Side-chain swaps in an antibody against ribosomal protein uL18

The target was the bacterial large ribosomal subunit protein uL18: MSKNKTKLSKKIQRLSSSRFRLSVKKSNQHIYAQVIDDKNNVTLVSSSSLKSDLKKGIEQAKLVGVDLAKKAKAKKIDSVYLDRGKLRYIGRLKVLCESARENGLII

The starting antibody Fv, with its heavy chain (HC) and light chain (LC) each numbered sequentially, was: VH: EVQLQQSGAELVKPGASVKLSCKASGYNFLVYDIHWVKQRPGRGLEWIGRIFPYYDDTKYNEKFKSKATLTVDKPSSTAYMQLSSLTSEDSAVYYCARYLEVPVRSFAYWGQGTTLTVSS VL: QAVVTQESALTTSPGETVTLTCRSSTGAVTTGNYANWVQEKPDHLFTGLIGGTSNRLPGVPARFSGSLIGNKAALTITGAQTEDEAIYFCALFYNVTWVFGGGTKLTVL

A model of the two together, with the target as the first chain:
């Protein structure tokens, strides 16, 4: 198999999970995170670096991680599962997740 | 050069409040935690709490929740710790420290300490 | 509340290897405790050495290394020098809080 999971396998996993899904996307300039309820097809929490004045990607990832954990707590979401897609668990993704964990979000 | 410059020694009476300061320079103050630590002779170090300046987000050691209040002034890059209802048990040296999350997750830089003496 | 325990004192000689340990009352120390080592010299001069278990801070001499040994965090000084005489504190992360140890006085004779 050329990929870790097929498109259909990912959809089945999302719909069968008991935890909400943390989805992270990156561009060259910014990082975005969402907590998604796949059963109801809604985003419960979102955060991004778009409106920050920060230019360094690691600082942006830290900021988003802290904000995500705060917003999740406000919605009484204690635990999520990470959907990293094709991303490796390094760099900006790792910083975002570690910042969220340090602020109480179970990932 | 990263520096944390703390306010000078304080001599105060029981029951009063005091506000200690920690002025940061040499880095982006907004995106790094500032931690506060208490040191008494023979008692090691006690973690009081920390603040993330960008969001004014605080976490406290439960022991200190009713004692300490952490704030920042973003324009001056200064962190503050207010200690209330002072008793002799609050006499100590208090440090601020910058926490460096990446790459090393460490208390990388420390202030010089502020000596607080609570005496009748 | 968790308790972090360190040796109260250790003595070594210049050129020797010495290992300081940091034990958690809650169980084995893991990488999730982000073990930190901080050096205190006279007068109240604090310097961070190690964070995240094994990561040396910039400017810290290579003779300082951090690791997990058995169920404890450890700071090893390989080839101790007289200027390494100091008090060494460890700190462990528990969820969103930190706990410091009592400190180890290292004497280099």
């Amino acid at each position: 198999m050329s990929k870790n999971k097929t498109k259909l396998s990912k959809k089945i996993q999302r719909l069968s999970s008991s935890r909400f899904r943390l989805s992270v996307k990156k561009s060259n300039q910014h990082i975005y995170a969402q907590v998604i309820d796949d059963k109801n097809n809604v985003t419960l929490v979102s955060s991004s670096s778009l409106k920050s004045d920060l230019k360094k990607g690691i600082e942006q990832a830290k900021l988003v991680g802290v904000d995500l954990a705060k917003k999740a707590k406000a919605k009484k979401i204690d635990s999520v599962y990470l959907d990293r897609g094709k991303l490796r668990y390094i760099g900006r993704l790792k910083v975002l997740c570690e910042s969220a964990r340090e602020n109480g979000l179970i990932i | 050069e990263v520096q944390l410059q703390q306010s000078g020694a304080e001599l105060v009476k029981p029951g009063a409040s005091v506000k200690l300061s920690c002025k940061a320079s040499g880095y982006n103050f907004l995106v790094y935690d500032i931690h506060w630590v208490k040191q008494r002779p023979g008692r090691g170090l006690e973690w009081i709490g920390r603040i993330f300046p960008y969001y004014d987000d605080t976490k406290y050691n439960e022991k200190f929740k009713s004692k300490a209040t952490l704030t920042v002034d973003k324009p001056s890059s200064t962190a503050y710790m207010q200690l209330s209802s002072l008793t002799s048990e609050d006499s100590a040296v208090y440090y601020c420290a910058r926490y460096l999350e990446v790459p090393v997750r460490s208390f990388a830089y420390w202030g010089q300490g502020t000596t607080l003496t609570v005496s009748s | 509340q968790a308790v972090v325990t360190q040796e109260s004192a250790l003595t070594t000689s210049p050129g020797e290897t010495v290992t300081l340990t940091c034990r958690s009352s809650t169980g084995a120390v893991t990488t999730g405790n982000y073990a930190n080592w901080v050096q205190e010299k006279p007068d109240h001069l604090f310097t961070g050495l190690i964070g995240g278990t094994s990561n040396r801070l910039p400017g810290v001499p290579a003779r300082f290394s951090g690791s997990l040994i058995g169920n404890k965090a450890a700071l090893t000084i390989t080839g101790a020098q007289t200027e390494d005489e100091a008090i060494y504190f460890c700190a462990l992360f528990y969820n969103v809080t930190w706990v410091f140890g009592g400190g180890t006085k290292l004497t280099v004779l």

All structures were computer models, and every effect on binding was predicted from them rather than measured.

The first mutant carried HC V102W, and predicted affinity rose. In CDR-H3, valine had rested against target V95 alone, whereas tryptophan also reached K94 and E98. Its broad ring probably helped by covering more of this helix, including the nonpolar stems of the charged side chains. This mutant became the incumbent, the design to build on and beat.

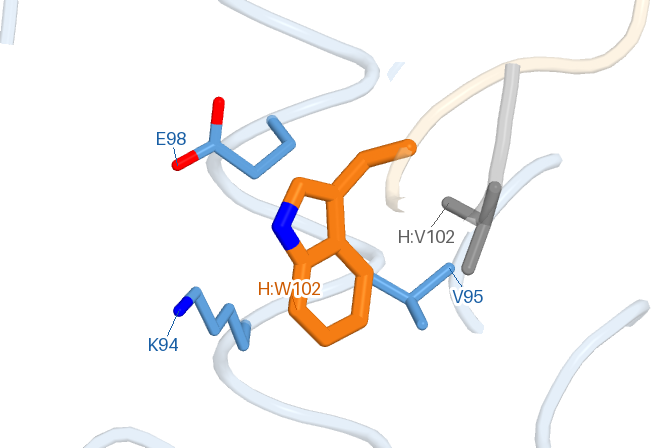
HC V102W near target K94, V95 and E98 (blue), with the old side chain (gray) overlaid on the pose of the new one (orange). These views use one predicted model apiece and draw its polar contacts as dashes; a bond that most other predictions lack is treated as absent in the text.

HC Y99F was disfavored by the calculation. Removing the hydroxyl from this CDR-H3 tyrosine erased a hydrogen bond to target E102 and left the ring only grazing it. Neighboring contacts also shifted, but the lost bond was the simplest explanation.

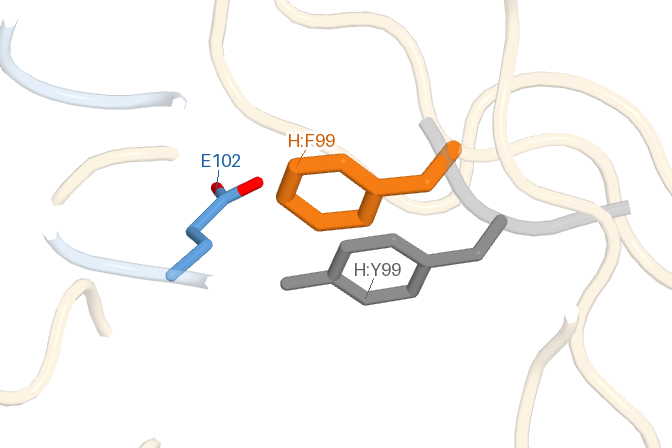
HC Y99F beside target E102.

With HC Y55N, predicted affinity fell. The CDR-H2 tyrosine had lain across target L63, V66 and D67 and hydrogen-bonded to the L63 backbone. Asparagine merely brushed V66 and K70, and was probably too small and polar to cover this partly hydrophobic surface.

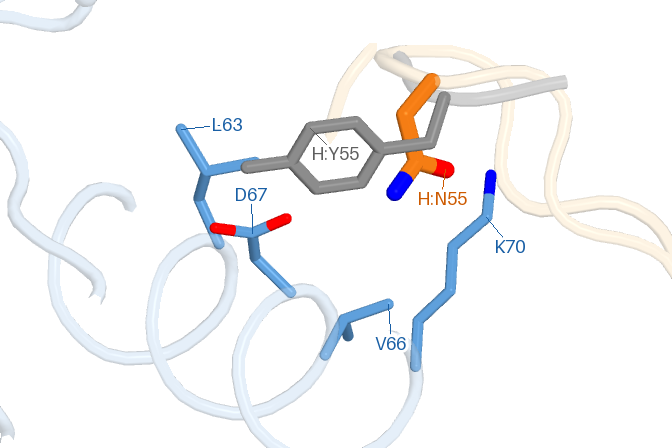
HC Y55N with target L63, V66, D67 and K70.

HC V31E was expected to reduce affinity greatly. In CDR-H1, valine had nestled against target L54 and E59 while its backbone hydrogen-bonded to K62. The mutant could not be placed reliably on the target, so its contacts were unknown, though a carboxylate would plausibly sit badly beside a leucine and another glutamate.

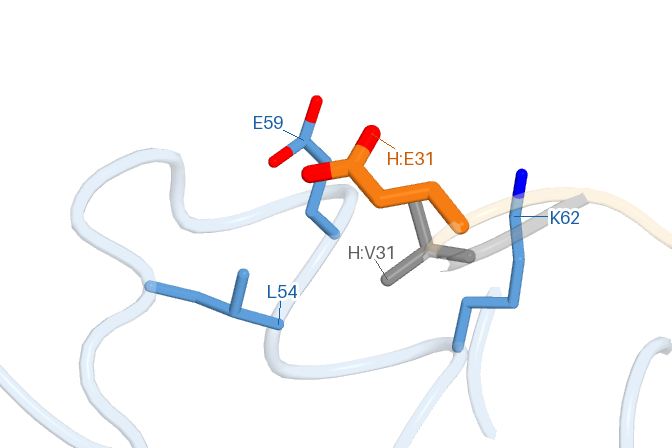
HC V31E superimposed on the earlier design's pose, with target L54, E59 and K62.

The calculation strongly favored HC D57Y. Aspartate at this CDR-H2 position had touched only target K70. Tyrosine kept that contact, extended to V66 and hydrogen-bonded to D67. A ring tipped with a hydrogen-bond donor apparently suited this mixed surface better than a short acid. The swap joined HC V102W in the incumbent.

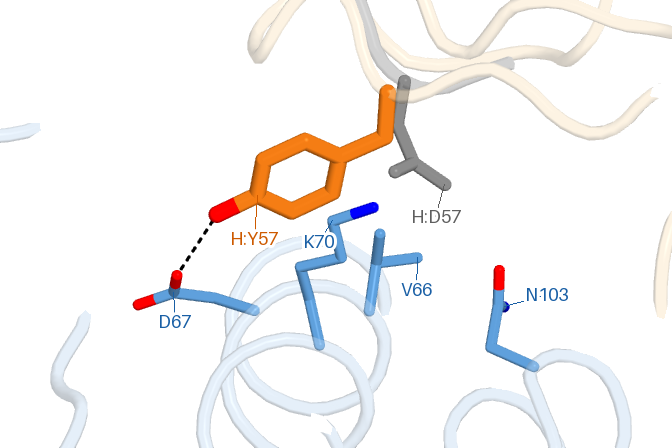
HC D57Y among target V66, D67, K70 and N103.

LC V96T left predicted affinity about the same. Valine and threonine, similar in shape, both leaned on target N103 from CDR-L3, and the added hydroxyl found no evident partner. The incumbent kept valine.

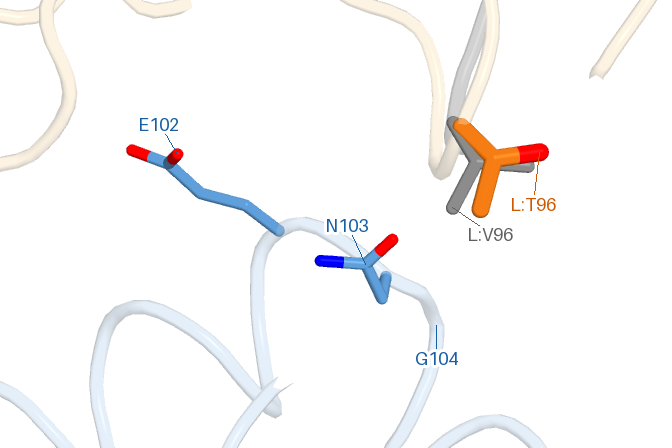
LC V96T next to target E102, N103 and G104.

Predicted affinity fell sharply for HC R50Y/Y54S. Within CDR-H2, the new tyrosine preserved arginine's hydrogen bonding to target N103, while serine gave up most of the old ring's contact with target L63. That lost packing may have mattered, but the swaps' effects could not be separated.

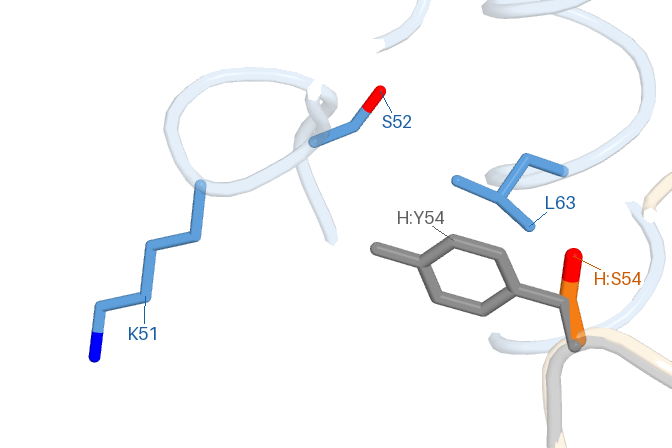
HC Y54S with target K51, S52 and L63.

HC V31Y was strongly disfavored by the calculation. Tyrosine retained the contact with target L54 and the backbone bond to K62, but lay against L63 instead of E59. Farther away, HC R105 lost its packing against target E102. These modest changes did not fully explain the penalty, although together with the glutamate result it suggested a site suited to a compact side chain.

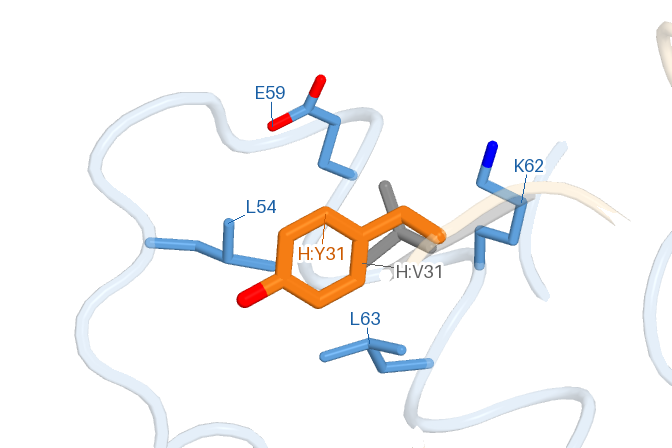
HC V31Y amid target L54, E59, K62 and L63.

The double mutant HC Y32W/Y54L was expected to reduce affinity substantially. HC position 32 stayed peripheral, skimming target E59 instead of K62, and leucine still met target L63 as tyrosine had. HC V31 lost its backbone bond to target K62, and HC E101 approached the like-charged target E102. These indirect changes may have contributed, but neither swap could be singled out.

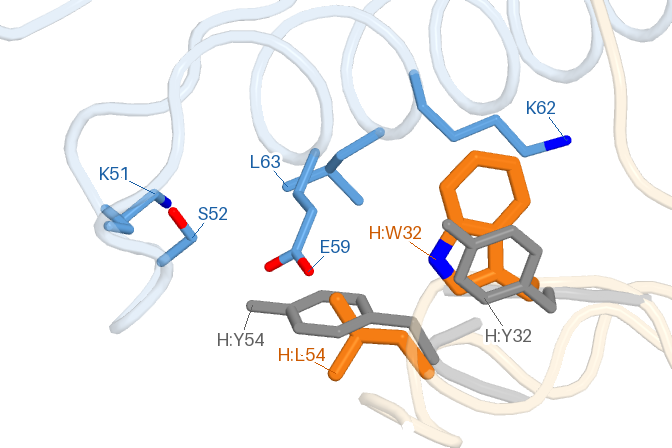
HC Y32W/Y54L with target K51, S52, E59, K62 and L63.

For HC F52N/E101F, predicted affinity was essentially unchanged. Asparagine kept the old ring's contact with target V66 but lost L63. Phenylalanine at HC 101 gave up a salt bridge to target K62 while spreading over K62, E98, S99 and E102, and HC D33 paired with that lysine instead. Gains and losses here and nearby may have cancelled, and neither swap was kept.

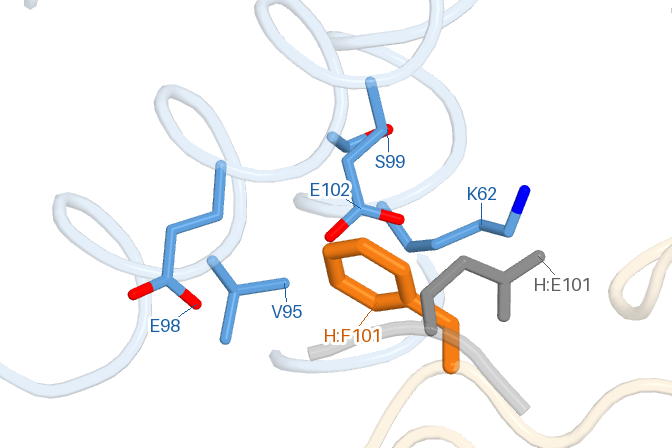
HC E101F near target K62, V95, E98, S99 and E102.

Predicted affinity fell with HC W102L. Like the original valine, leucine touched target V95 but not K94 or E98. Hydrophobic character alone therefore seemed insufficient, with tryptophan's advantage probably lying in its breadth.

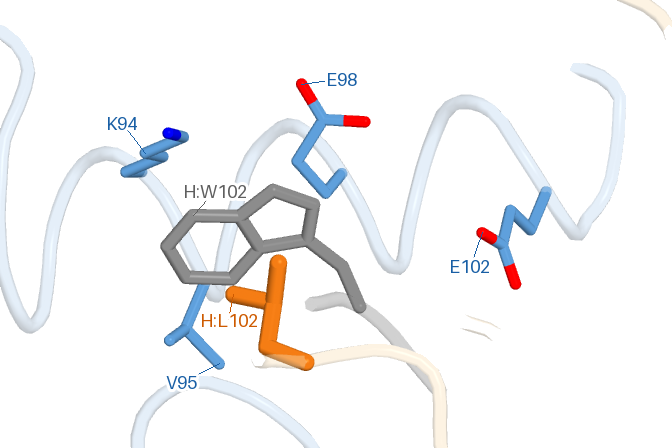
HC W102L beside target K94, V95, E98 and E102.

The calculation heavily disfavored HC Y57S. Serine made no lasting contact with the target, forfeiting tyrosine's packing against V66 and K70 and its bond to D67. The earlier gain thus appeared to come from adding tyrosine, rather than simply from removing aspartate's charge.

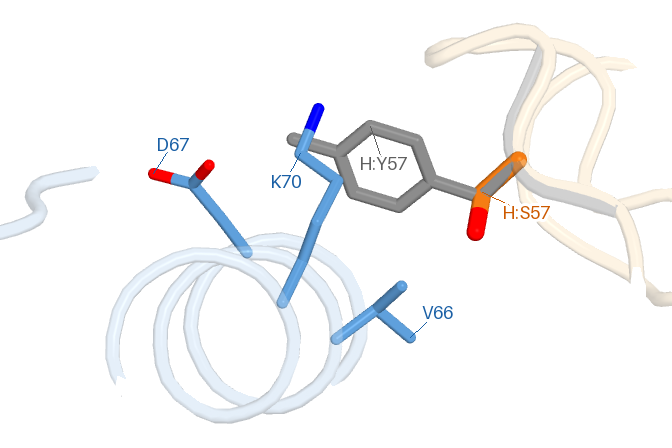
HC Y57S with target V66, D67 and K70.

HC Y57E/W102N brought a large fall in predicted affinity. Glutamate scarcely reached target K70 and missed V66 and D67, while asparagine retained only V95 from tryptophan's footprint. Their shares of the loss were unknown, but the result agreed with the single swaps that had removed either ring.

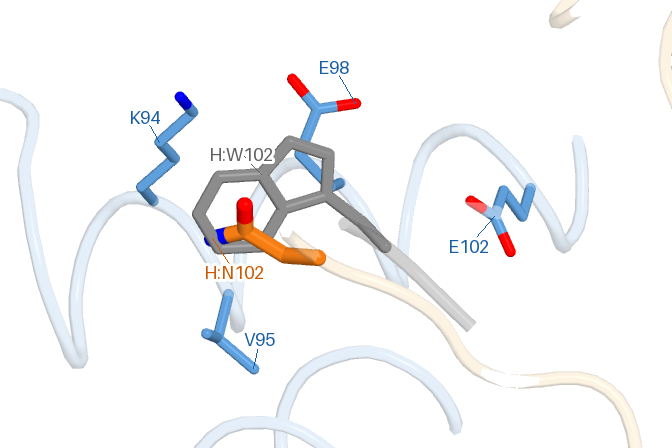
HC W102N near target K94, V95, E98 and E102.

HC Y55D was expected to reduce affinity severely. Tyrosine's contacts with target L63 and D67 gave way to a carboxylate close to the acidic D67. Charge repulsion on top of lost packing could explain why this penalty was larger than the one asparagine had incurred in an earlier incumbent.

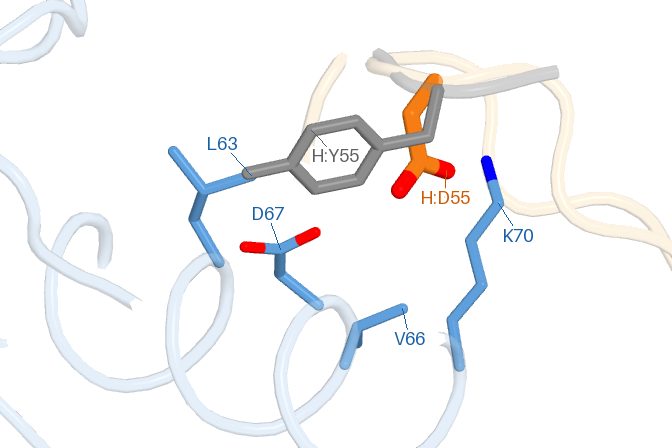
HC Y55D alongside target L63, V66, D67 and K70.

With HC Y54K, predicted affinity fell steeply. Lysine lay against target L63 just as tyrosine had, so the contacts did not account for the result. One possibility was that a flexible, charged chain covered leucine less effectively than a rigid ring.

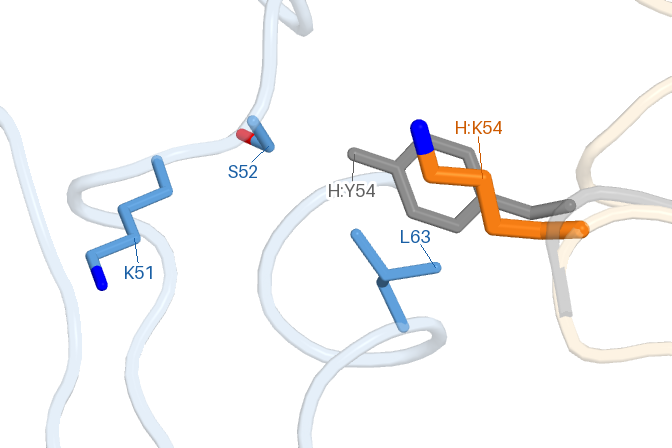
HC Y54K next to target K51, S52 and L63.

HC Y55F/LC N95Q was favored by the calculation. Phenylalanine kept tyrosine's contacts with target L63 and D67 and added V66 and K70, suggesting that the hydroxyl was dispensable. In CDR-L3, glutamine lightly touched target R101, E102, G104 and I106, where asparagine had made no persistent contact. Either swap or both could have supplied the gain, and both entered the incumbent.

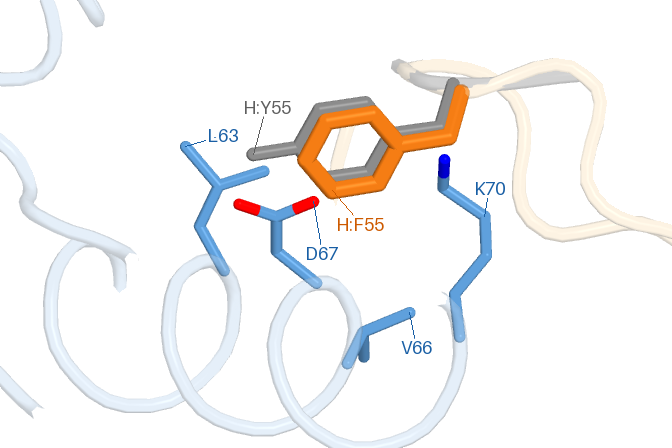
HC Y55F with target L63, V66, D67 and K70.

The best design overall combined HC Y55F/D57Y/V102W with LC N95Q, which together were expected to enhance affinity greatly over the start. Its interface was modelled with confidence, and its sequence was: VH: EVQLQQSGAELVKPGASVKLSCKASGYNFLVYDIHWVKQRPGRGLEWIGRIFPYFDYTKYNEKFKSKATLTVDKPSSTAYMQLSSLTSEDSAVYYCARYLEWPVRSFAYWGQGTTLTVSS VL: QAVVTQESALTTSPGETVTLTCRSSTGAVTTGNYANWVQEKPDHLFTGLIGGTSNRLPGVPARFSGSLIGNKAALTITGAQTEDEAIYFCALFYQVTWVFGGGTKLTVL

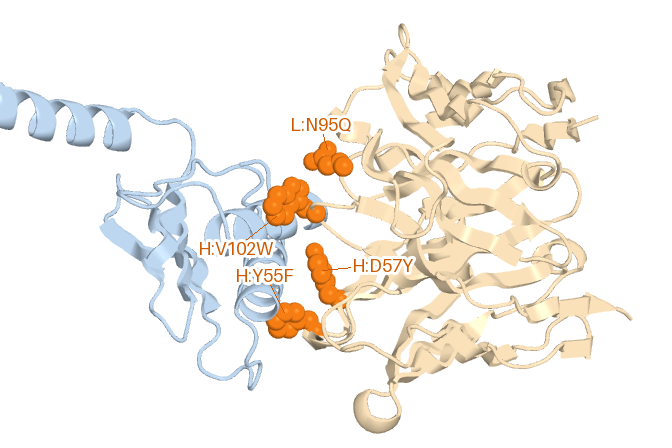
The whole final complex, with the target pale blue, the binder pale orange and side chains that differ from the start as orange spheres.

Against this target, the predictions favored aromatic side chains spread over two helical stretches. Tryptophan at HC 102 covered target K94, V95 and E98, while HC F52, Y54, F55 and Y57 lined the surface from target L63 to K70. In the final model, HC Y57 lay against target K70 and N103 without its earlier bond to D67, so its ring may have mattered more than that bond.

Around these rings, the favored designs kept a compact valine at HC 31 and polar partners for the target's polar groups: a tyrosine hydroxyl at HC 99, HC R105 for target E98 and E102, HC R50 for target N103 and HC N28 for target E59, though the last three were never varied alone. HC 52 and 101, changed together, and LC 96 appeared more tolerant. The calculations argued against shrinking the side chains at HC 55, 57 or 102, replacing the ring at HC 54, adding bulk or negative charge at HC 31, and placing an acid beside target D67.